Q: The target is the transcriptional regulatory protein OmpR from the Pseudomonas fluorescens group: MLAFDDWRLDMVSHRLFHIDGEEVILSGADFALLKLFLDHPQEILDRDTIGNATRGRDLMPLDRIVDMAVSRLRQRLRDTEKPPRLIRTVRGSGYQLAATVVASNGH

The starting binder is a nanobody: QVQLQESGGGLVQAGGSLRLSCAASGSISSIDFMGWYRQAPGKQRELVAVIDDVNTDYADSVKGRFTISRDNAKNTVYLQMDSLRPEDTAVYYCNAIIYKYYFSSYWGQGTQVTVSS

Predicted structure:
Amino acid sequence: MLAFDDWRLDMVSHRLFHIDGEEVILSGADFALLKLFLDHPQEILDRDTIGNATRGRDLMPLDRIVDMAVSRLRQRLRDTEKPPRLIRTVRGSGYQLAATVVASNGH
Amino acid sequence: QVQLQESGGGLVQAGGSLRLSCAASGSISSIDFMGWYRQAPGKQRELVAVIDDVNTDYADSVKGRFTISRDNAKNTVYLQMDSLRPEDTAVYYCNAIIYKYYFSSYWGQGTQVTVSS
């Protein structure tokens, strides 16, 4: 179980829970992108790094897919303020999770 | 495994319209993004349009002329191409992106669109 901001992610079941008790359903791409950010808390991840999480990187134009994937993940995380506060855009550089991540050995 | 079958390409005069279809089969519940790419002779393959369950996006060169849409009951993605120009001439490829441990791209065989002046 990883805790960040008001969220808890079960890494075994891929289930995402808000502290208010609501479960949010993640697609495979949502989970993968969230996991990448949780593995690199506070780090600026450029679009090539985010897109290079795929083995088919050379077969697809990455910039628009990455931006769409981040936009969708923000919606799942209720990160809808202007500007977004949890997954920040760092102009000219990429994206950054602005939260600490705490692991637990619990279920 | 995802299989993609495009249809709807052809020859059309400038200013005309075409509608491309892409039917997906196989492990379709795993698809995260679907889209259309195109490749003109001597050019690199470029994104035309992409759709997921929340958003659409378009290349700047086609905004306002092309519309991507999805029929989930038929597992089919469409590209409505209006106000076609000779520079839209290309092979158009359907694309599906699946994330399971890695992002994987699946491609159709392509359909030729030719816009005559």
């Amino acid at each position: 179980m990883l805790a960040f901001d008001d969220w808890r992610l079960d890494m075994v079941s891929h289930r995402l829970f808000h502290i208010d008790g609501e479960e949010v359903i993640l697609s495979g791409a949502d989970f993968a992108l969230l996991k990448l950010f949780l593995d690199h808390p506070q780090e600026i991840l450029d679009r090539d790094t985010i897109g290079n999480a795929t083995r088919g990187r050379d077969l697809m134009p990455l910039d628009r897919i990455v931006d769409m994937a981040v936009s969708r993940l923000r919606q799942r995380l209720r990160d809808t303020e202007k500007p977004p506060r949890l997954i920040r855009t760092v102009r000219g550089s990429g994206y950054q999770l602005a939260a600490t991540v705490v692991a637990s050995n619990g279920h | 495994q995802v299989q993609l079958q495009e249809s709807g390409g052809g020859l059309v005069q400038a200013g005309g319209s075409l509608r491309l279809s892409c039917a997906a089969s196989g492990s379709i519940s795993s698809i995260d993004f679907m889209g259309w790419y195109r490749q003109a002779p001597g050019k690199q393959r470029e994104l035309v349009a992409v759709i997921d369950d929340v958003n659409t996006d378009y290349a700047d060169s086609v905004k306002g002329r092309f519309t991507i849409s999805r029929d989930n009951a038929k597992n089919t993605v469409y590209l409505q191409m209006d106000s076609l120009r000779p520079e839209d001439t290309a092979v158009y490829y359907c694309n599906a992106i699946i994330y399971k441990y890695y992002f994987s791209s699946y491609w159709g065989q392509g359909t030729q669109v030719t816009v005559s002046s």

How does it sit on the target?

A: The predictions give it no reliable placement. All structures and binding outcomes here are computed, not measured. Residues are numbered sequentially along each chain, without an antibody numbering scheme, and every edit is to the binder.

Q: How does predicted affinity change with Asp32→Gln/Ile51→Val/Tyr99→Lys?

A: It falls. These edits remove a charge in CDR1, shorten a CDR2 side chain and swap a CDR3 ring for a cation. With no dependable pose before or after, the cause is unclear.

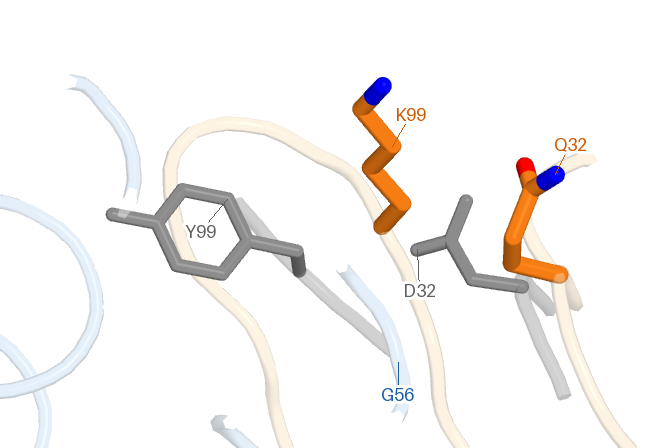
Tyr99→Lys and Asp32→Gln with target Gly56, the old binder overlaid on the new pose; close-ups show old side chains gray, new ones orange and target residues blue. The close-ups each come from a single predicted structure, whose polar contacts are dashed; only those that persist from model to model count as bonds in the text.

Q: Is the Val50→Leu/Ala59→Ser/Tyr99→Arg mutant a stronger or weaker binder than the start?

A: Neither; it is predicted to bind about equally. CDR2 gains a larger hydrophobe and a hydroxyl, and CDR3 a positive charge, but the placement stays uncertain. Opposing effects could be cancelling.

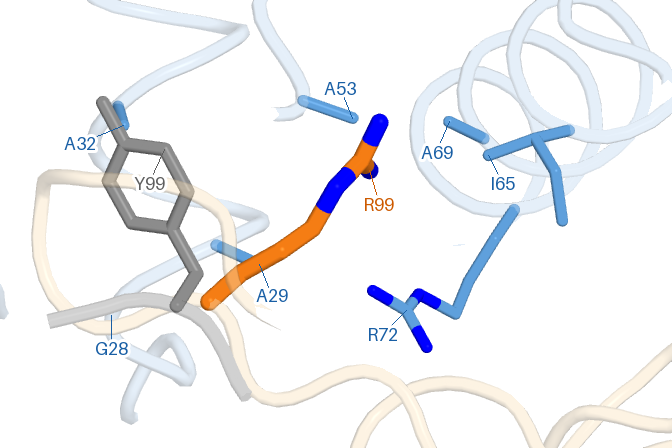
Tyr99→Arg with target Gly28, Ala29, Ala32 and Arg72.

Q: Would Tyr99→Phe hurt binding?

A: No real effect is predicted. The pose is still unsettled, though the result suggests the hydroxyl is dispensable here.

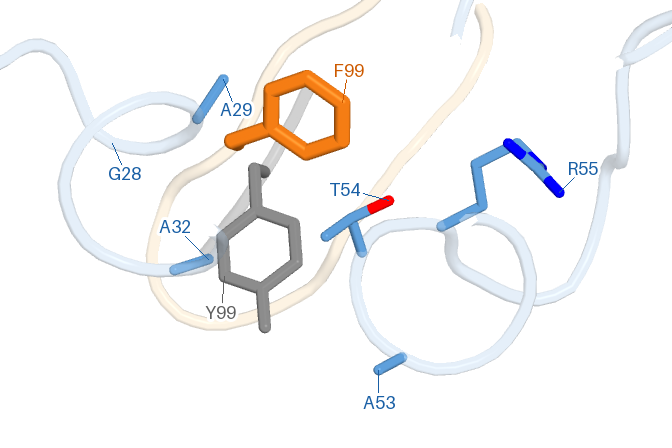
Tyr99→Phe with target Gly28, Ala29, Ala32 and Thr54.

Q: What does Asp52→Pro do to predicted affinity?

A: It lowers it. Proline removes a CDR2 charge and constrains the backbone; without a reliable pose, either could be responsible.

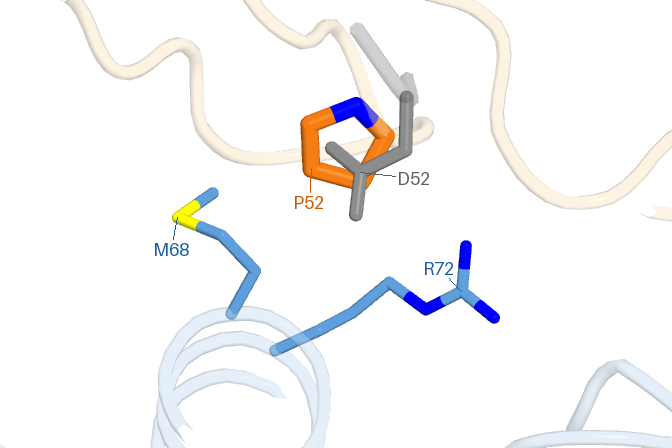
Asp52→Pro with target Met68 and Arg72.

Q: Does Tyr99→Val make a stronger or weaker binder?

A: A weaker one, by prediction. No trustworthy contacts explain it, but since phenylalanine is tolerated, valine may be too small.

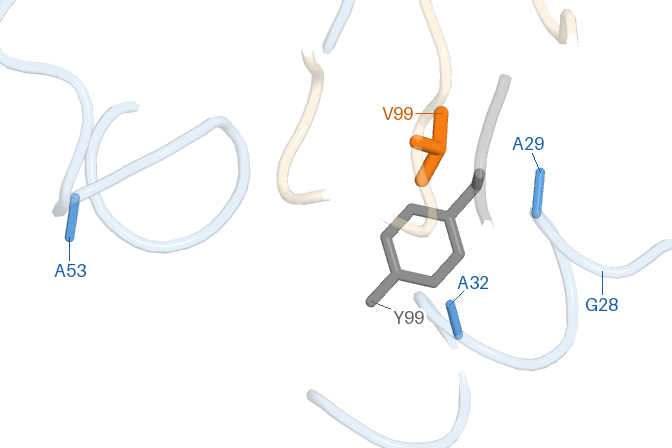
Tyr99→Val with target Gly28, Ala29 and Ala32.

Q: Would Val50→Leu alone hurt?

A: No, it is predicted to help, and this mutant becomes the running best. A credible pose appears, with Leu50 against Met68 on a target helix. Leucine's extra reach plausibly lets the two nonpolar side chains meet.

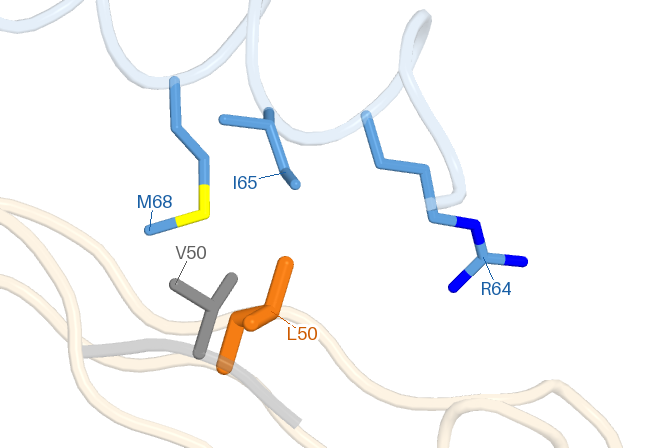
Val50→Leu with target Arg64, Ile65 and Met68.

Q: How does predicted affinity respond to Ala59→Gly?

A: It falls, and the pose becomes uncertain. Ala59 only grazes target Arg64, so contacts explain little; glycine may loosen this end of CDR2.

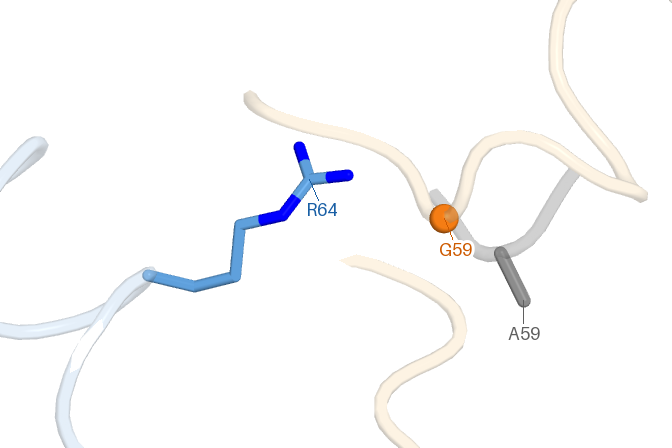
Ala59→Gly with target Arg64.

Q: Is Tyr102→Ala stronger or weaker than the running best?

A: Predicted binding is about equal, so the edit is not kept. In CDR3, Tyr102 rests on target Asn52, while alanine makes no lasting contact. The ring seems to add little overall.

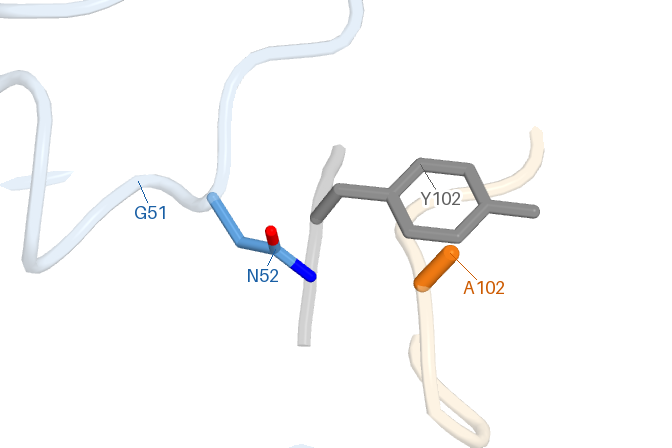
Tyr102→Ala with target Gly51 and Asn52.

Q: Would Tyr99→Ile hurt?

A: Yes, it is predicted to. Tyr99 lies against target Ala29, Ala32 and Leu33 and hydrogen-bonds to the backbone of target Ile50. Isoleucine leaves no reliable pose; a branched hydrophobe may cover this patch less well than a flat ring.

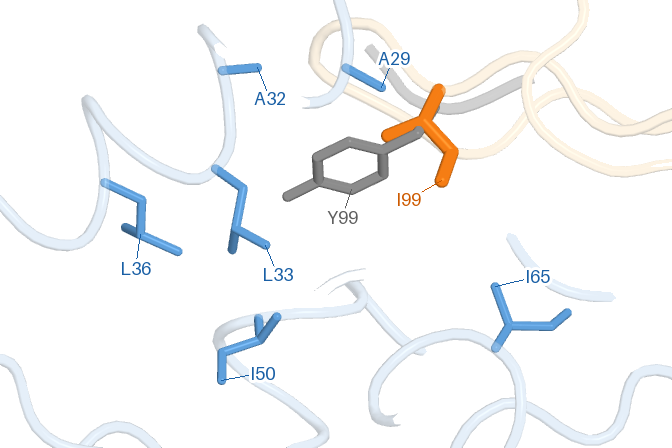
Tyr99→Ile with target Ala29, Ala32, Leu33 and Ile50.

Q: What happens to predicted affinity with Tyr99→Asn?

A: It drops sharply, and the placement becomes doubtful. A short polar amide is probably a poor partner for the nonpolar patch that tyrosine covers.

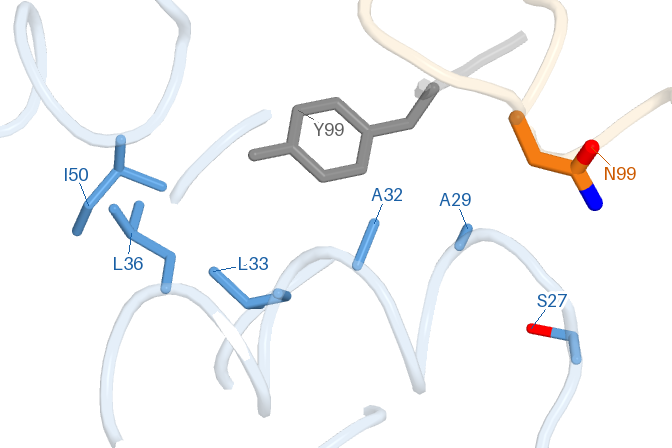
Tyr99→Asn, overlaid on the earlier pose, with target Ala29, Ala32 and Leu33.

Q: Is Asp32→Glu/Leu50→Glu/Ser104→Gly stronger or weaker?

A: Much weaker in the prediction, with no settled pose. In the running best, Asp32 touches target Ala29 and holds target Arg72 through a salt bridge and a backbone hydrogen bond, while CDR3's Ser104 brushes target Met60. Putting a charge where Leu50 meets target Met68 is a plausible cause, but the edits are not separated.

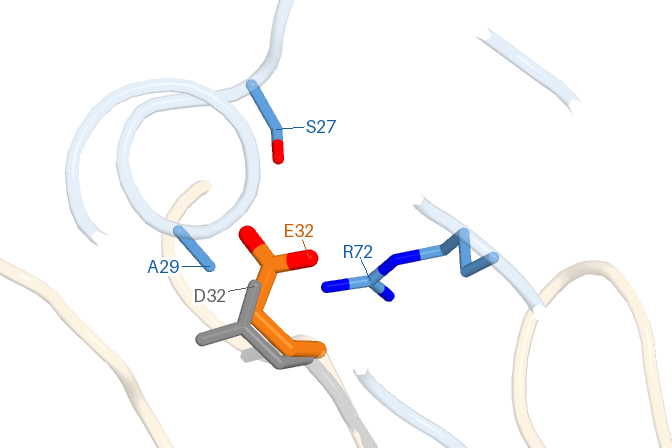
Asp32→Glu, overlaid on the earlier pose, with target Ser27, Ala29 and Arg72.

Q: Would Asn55→Pro hurt?

A: Yes, badly, according to the prediction, and the pose turns unreliable. CDR2's Asn55 hydrogen-bonds to target Ser71. Proline cannot replace that bond and may also distort the loop.

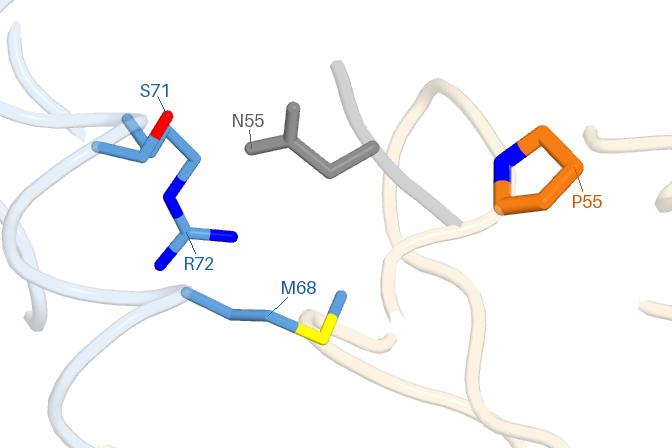
Asn55→Pro, overlaid on the earlier pose, with target Met68, Ser71 and Arg72.

Q: How does Asp52→Arg change predicted affinity?

A: It falls steeply, leaving no dependable pose. Asp52 sits against target Met68 and forms a salt bridge with target Arg72. Reversing the charge likely turns attraction into repulsion.

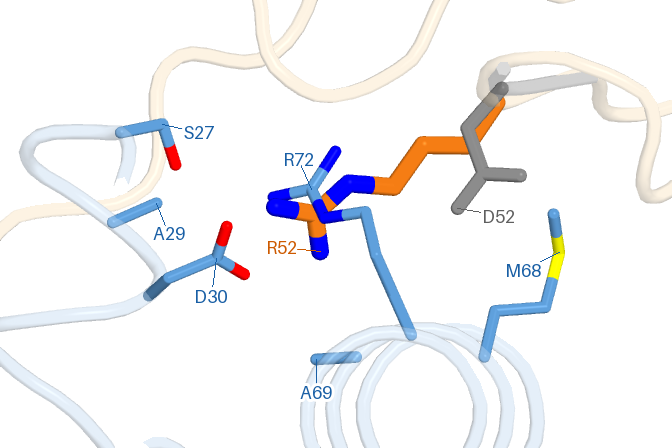
Asp52→Arg, overlaid on the earlier pose, with target Met68 and Arg72.

Q: Is Asp52→Ser stronger or weaker?

A: Weaker by prediction, again without a clear pose, though less severely than arginine. Serine cannot form the salt bridge, but brings no repulsion. Together with proline, these results suggest the negative charge matters.

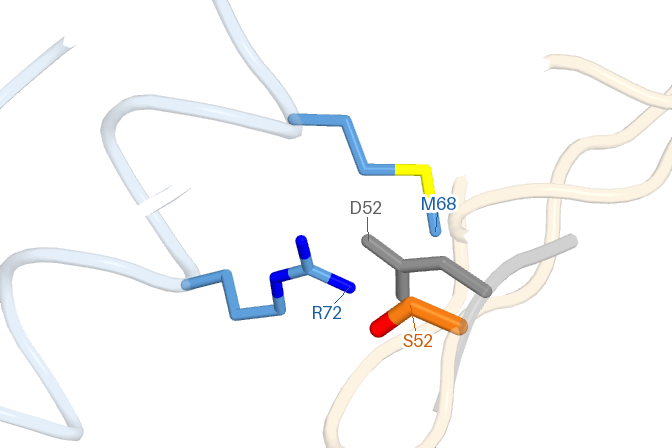
Asp52→Ser with target Met68 and Arg72.

Q: Would Leu50→Phe/Asn55→Arg/Ser104→Asn hurt?

A: Yes, a large loss is predicted, and no firm placement remains. The edits disturb contacts with target Met68, Ser71 and Met60, respectively. Phenylalanine may crowd the interface, and arginine adds positive charge near target arginines, but no single edit can be blamed.

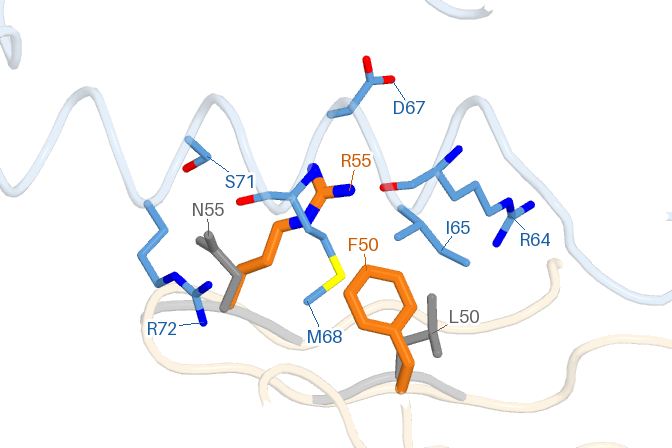
Leu50→Phe and Asn55→Arg, overlaid on the earlier pose, with target Met68, Ser71 and Arg72.

Q: What does Ser105→Trp do to predicted affinity?

A: It holds steady, so the edit is not kept. Serine in this CDR3 position just reaches target Met60, whereas tryptophan packs against Met60 and Ile65. Binder Tyr99 also gains packing with target Ile50, but framework Leu47 loses target Pro61, so the changes may offset each other.

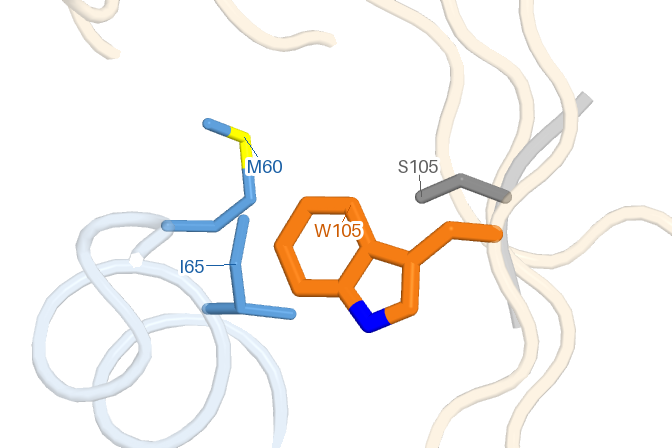
Ser105→Trp with target Met60 and Ile65.

Q: Is Tyr102→Gly stronger or weaker?

A: Much stronger in the prediction, and it becomes the running best. The ring's contact with target Asn52 goes, and glycine only skims target Thr54 and Arg55. Elsewhere, binder Asp32 gains a hydrogen bond to target Ser27, Asp52 packs against target Arg72, and Tyr99 reaches target Gly28, while Phe103 leaves target Gly51 and Ile65. Since alanine gives no gain, removing the ring seems insufficient; glycine's backbone freedom may let CDR3 settle differently.

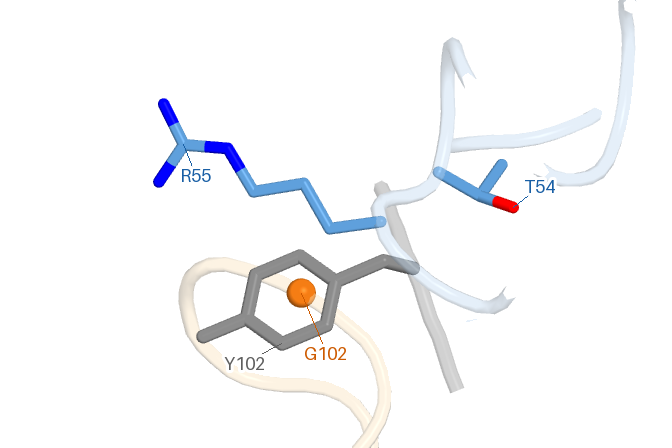
Tyr102→Gly with target Thr54 and Arg55, the old binder overlaid on the new pose.

Q: Would Phe103→Asn hurt?

A: Yes, it is predicted to hurt greatly, and the pose becomes uncertain. This CDR3 ring nestles against target Ala29, Thr54, Gly56 and Leu59, with a backbone-to-backbone hydrogen bond to Thr54. Asparagine could in principle keep that bond, so lost packing is the likelier cause.

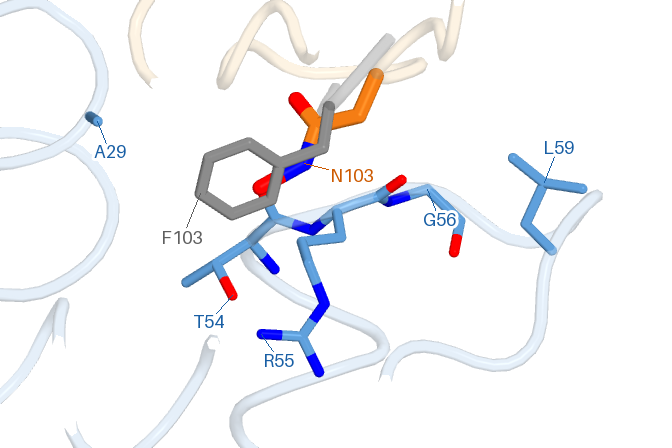
Phe103→Asn with target Ala29, Thr54, Gly56 and Leu59.

Q: How does predicted affinity change with Asp32→Glu/Tyr58→Arg/Tyr99→Phe?

A: It rises, and all three edits join the running best. The longer Glu32 keeps aspartate's contacts and adds hydrogen bonds to the backbone of target Gly28 and Ala29. In CDR2, Arg58 retains tyrosine's backbone hydrogen bond to target Arg64. Phe99 stays on target Gly28, Ala29 and Ala32 but loses Thr54. Binder Asp52 also loses its packing against target Arg72, and Tyr101 its backbone hydrogen bond to target Arg55. Glu32's new bonds may contribute, but the gain belongs to the three edits together.

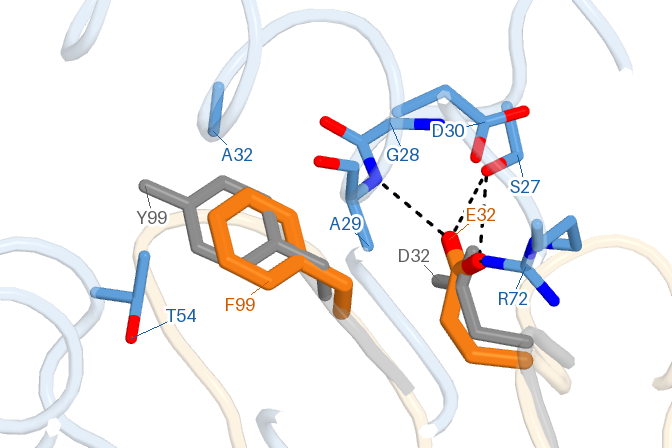
Asp32→Glu and Tyr99→Phe with target Ser27, Gly28, Ala29, Ala32 and Arg72.

Q: Which design is best overall?

A: That mutant, carrying Asp32→Glu/Val50→Leu/Tyr58→Arg/Tyr99→Phe/Tyr102→Gly relative to the start. It is predicted to bind far more strongly, with a well-defined interface. Its sequence is: QVQLQESGGGLVQAGGSLRLSCAASGSISSIEFMGWYRQAPGKQRELVALIDDVNTDRADSVKGRFTISRDNAKNTVYLQMDSLRPEDTAVYYCNAIIFKYGFSSYWGQGTQVTVSS

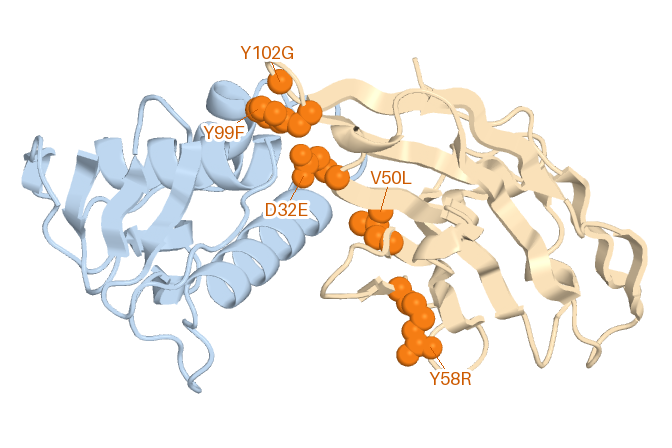
The final complex, with the target pale blue, the binder pale orange and side chains that differ from the start as orange spheres.

Q: What does this target want from a binder?

A: The predictions favor acidic side chains facing its arginines: binder Glu32 and Asp52 pair with target Arg72, Asp53 with Arg76, and Asp57 with Arg64. Binder Asn55 adds a hydrogen bond to target Ser71.

They also favor nonpolar cover for target Ile65 and Met68, supplied by binder Leu50 and Phe33, with Ile97 on target Leu59 and Ile65. Framework Tyr37 and Leu47 meet target Met60 and Pro61. Of these supporting residues, Phe33, Tyr37, Leu47, Asp53, Asp57 and Ile97 are never edited, so their roles rest on the modelled contacts alone.

In CDR3, the predictions favor aromatic rings at binder positions 99 and 103, around target Ala29, and glycine at 102. They disfavor removing or reversing the charge at binder position 52, proline at 55, glycine at 59, valine or isoleucine at 99, and asparagine in place of either ring.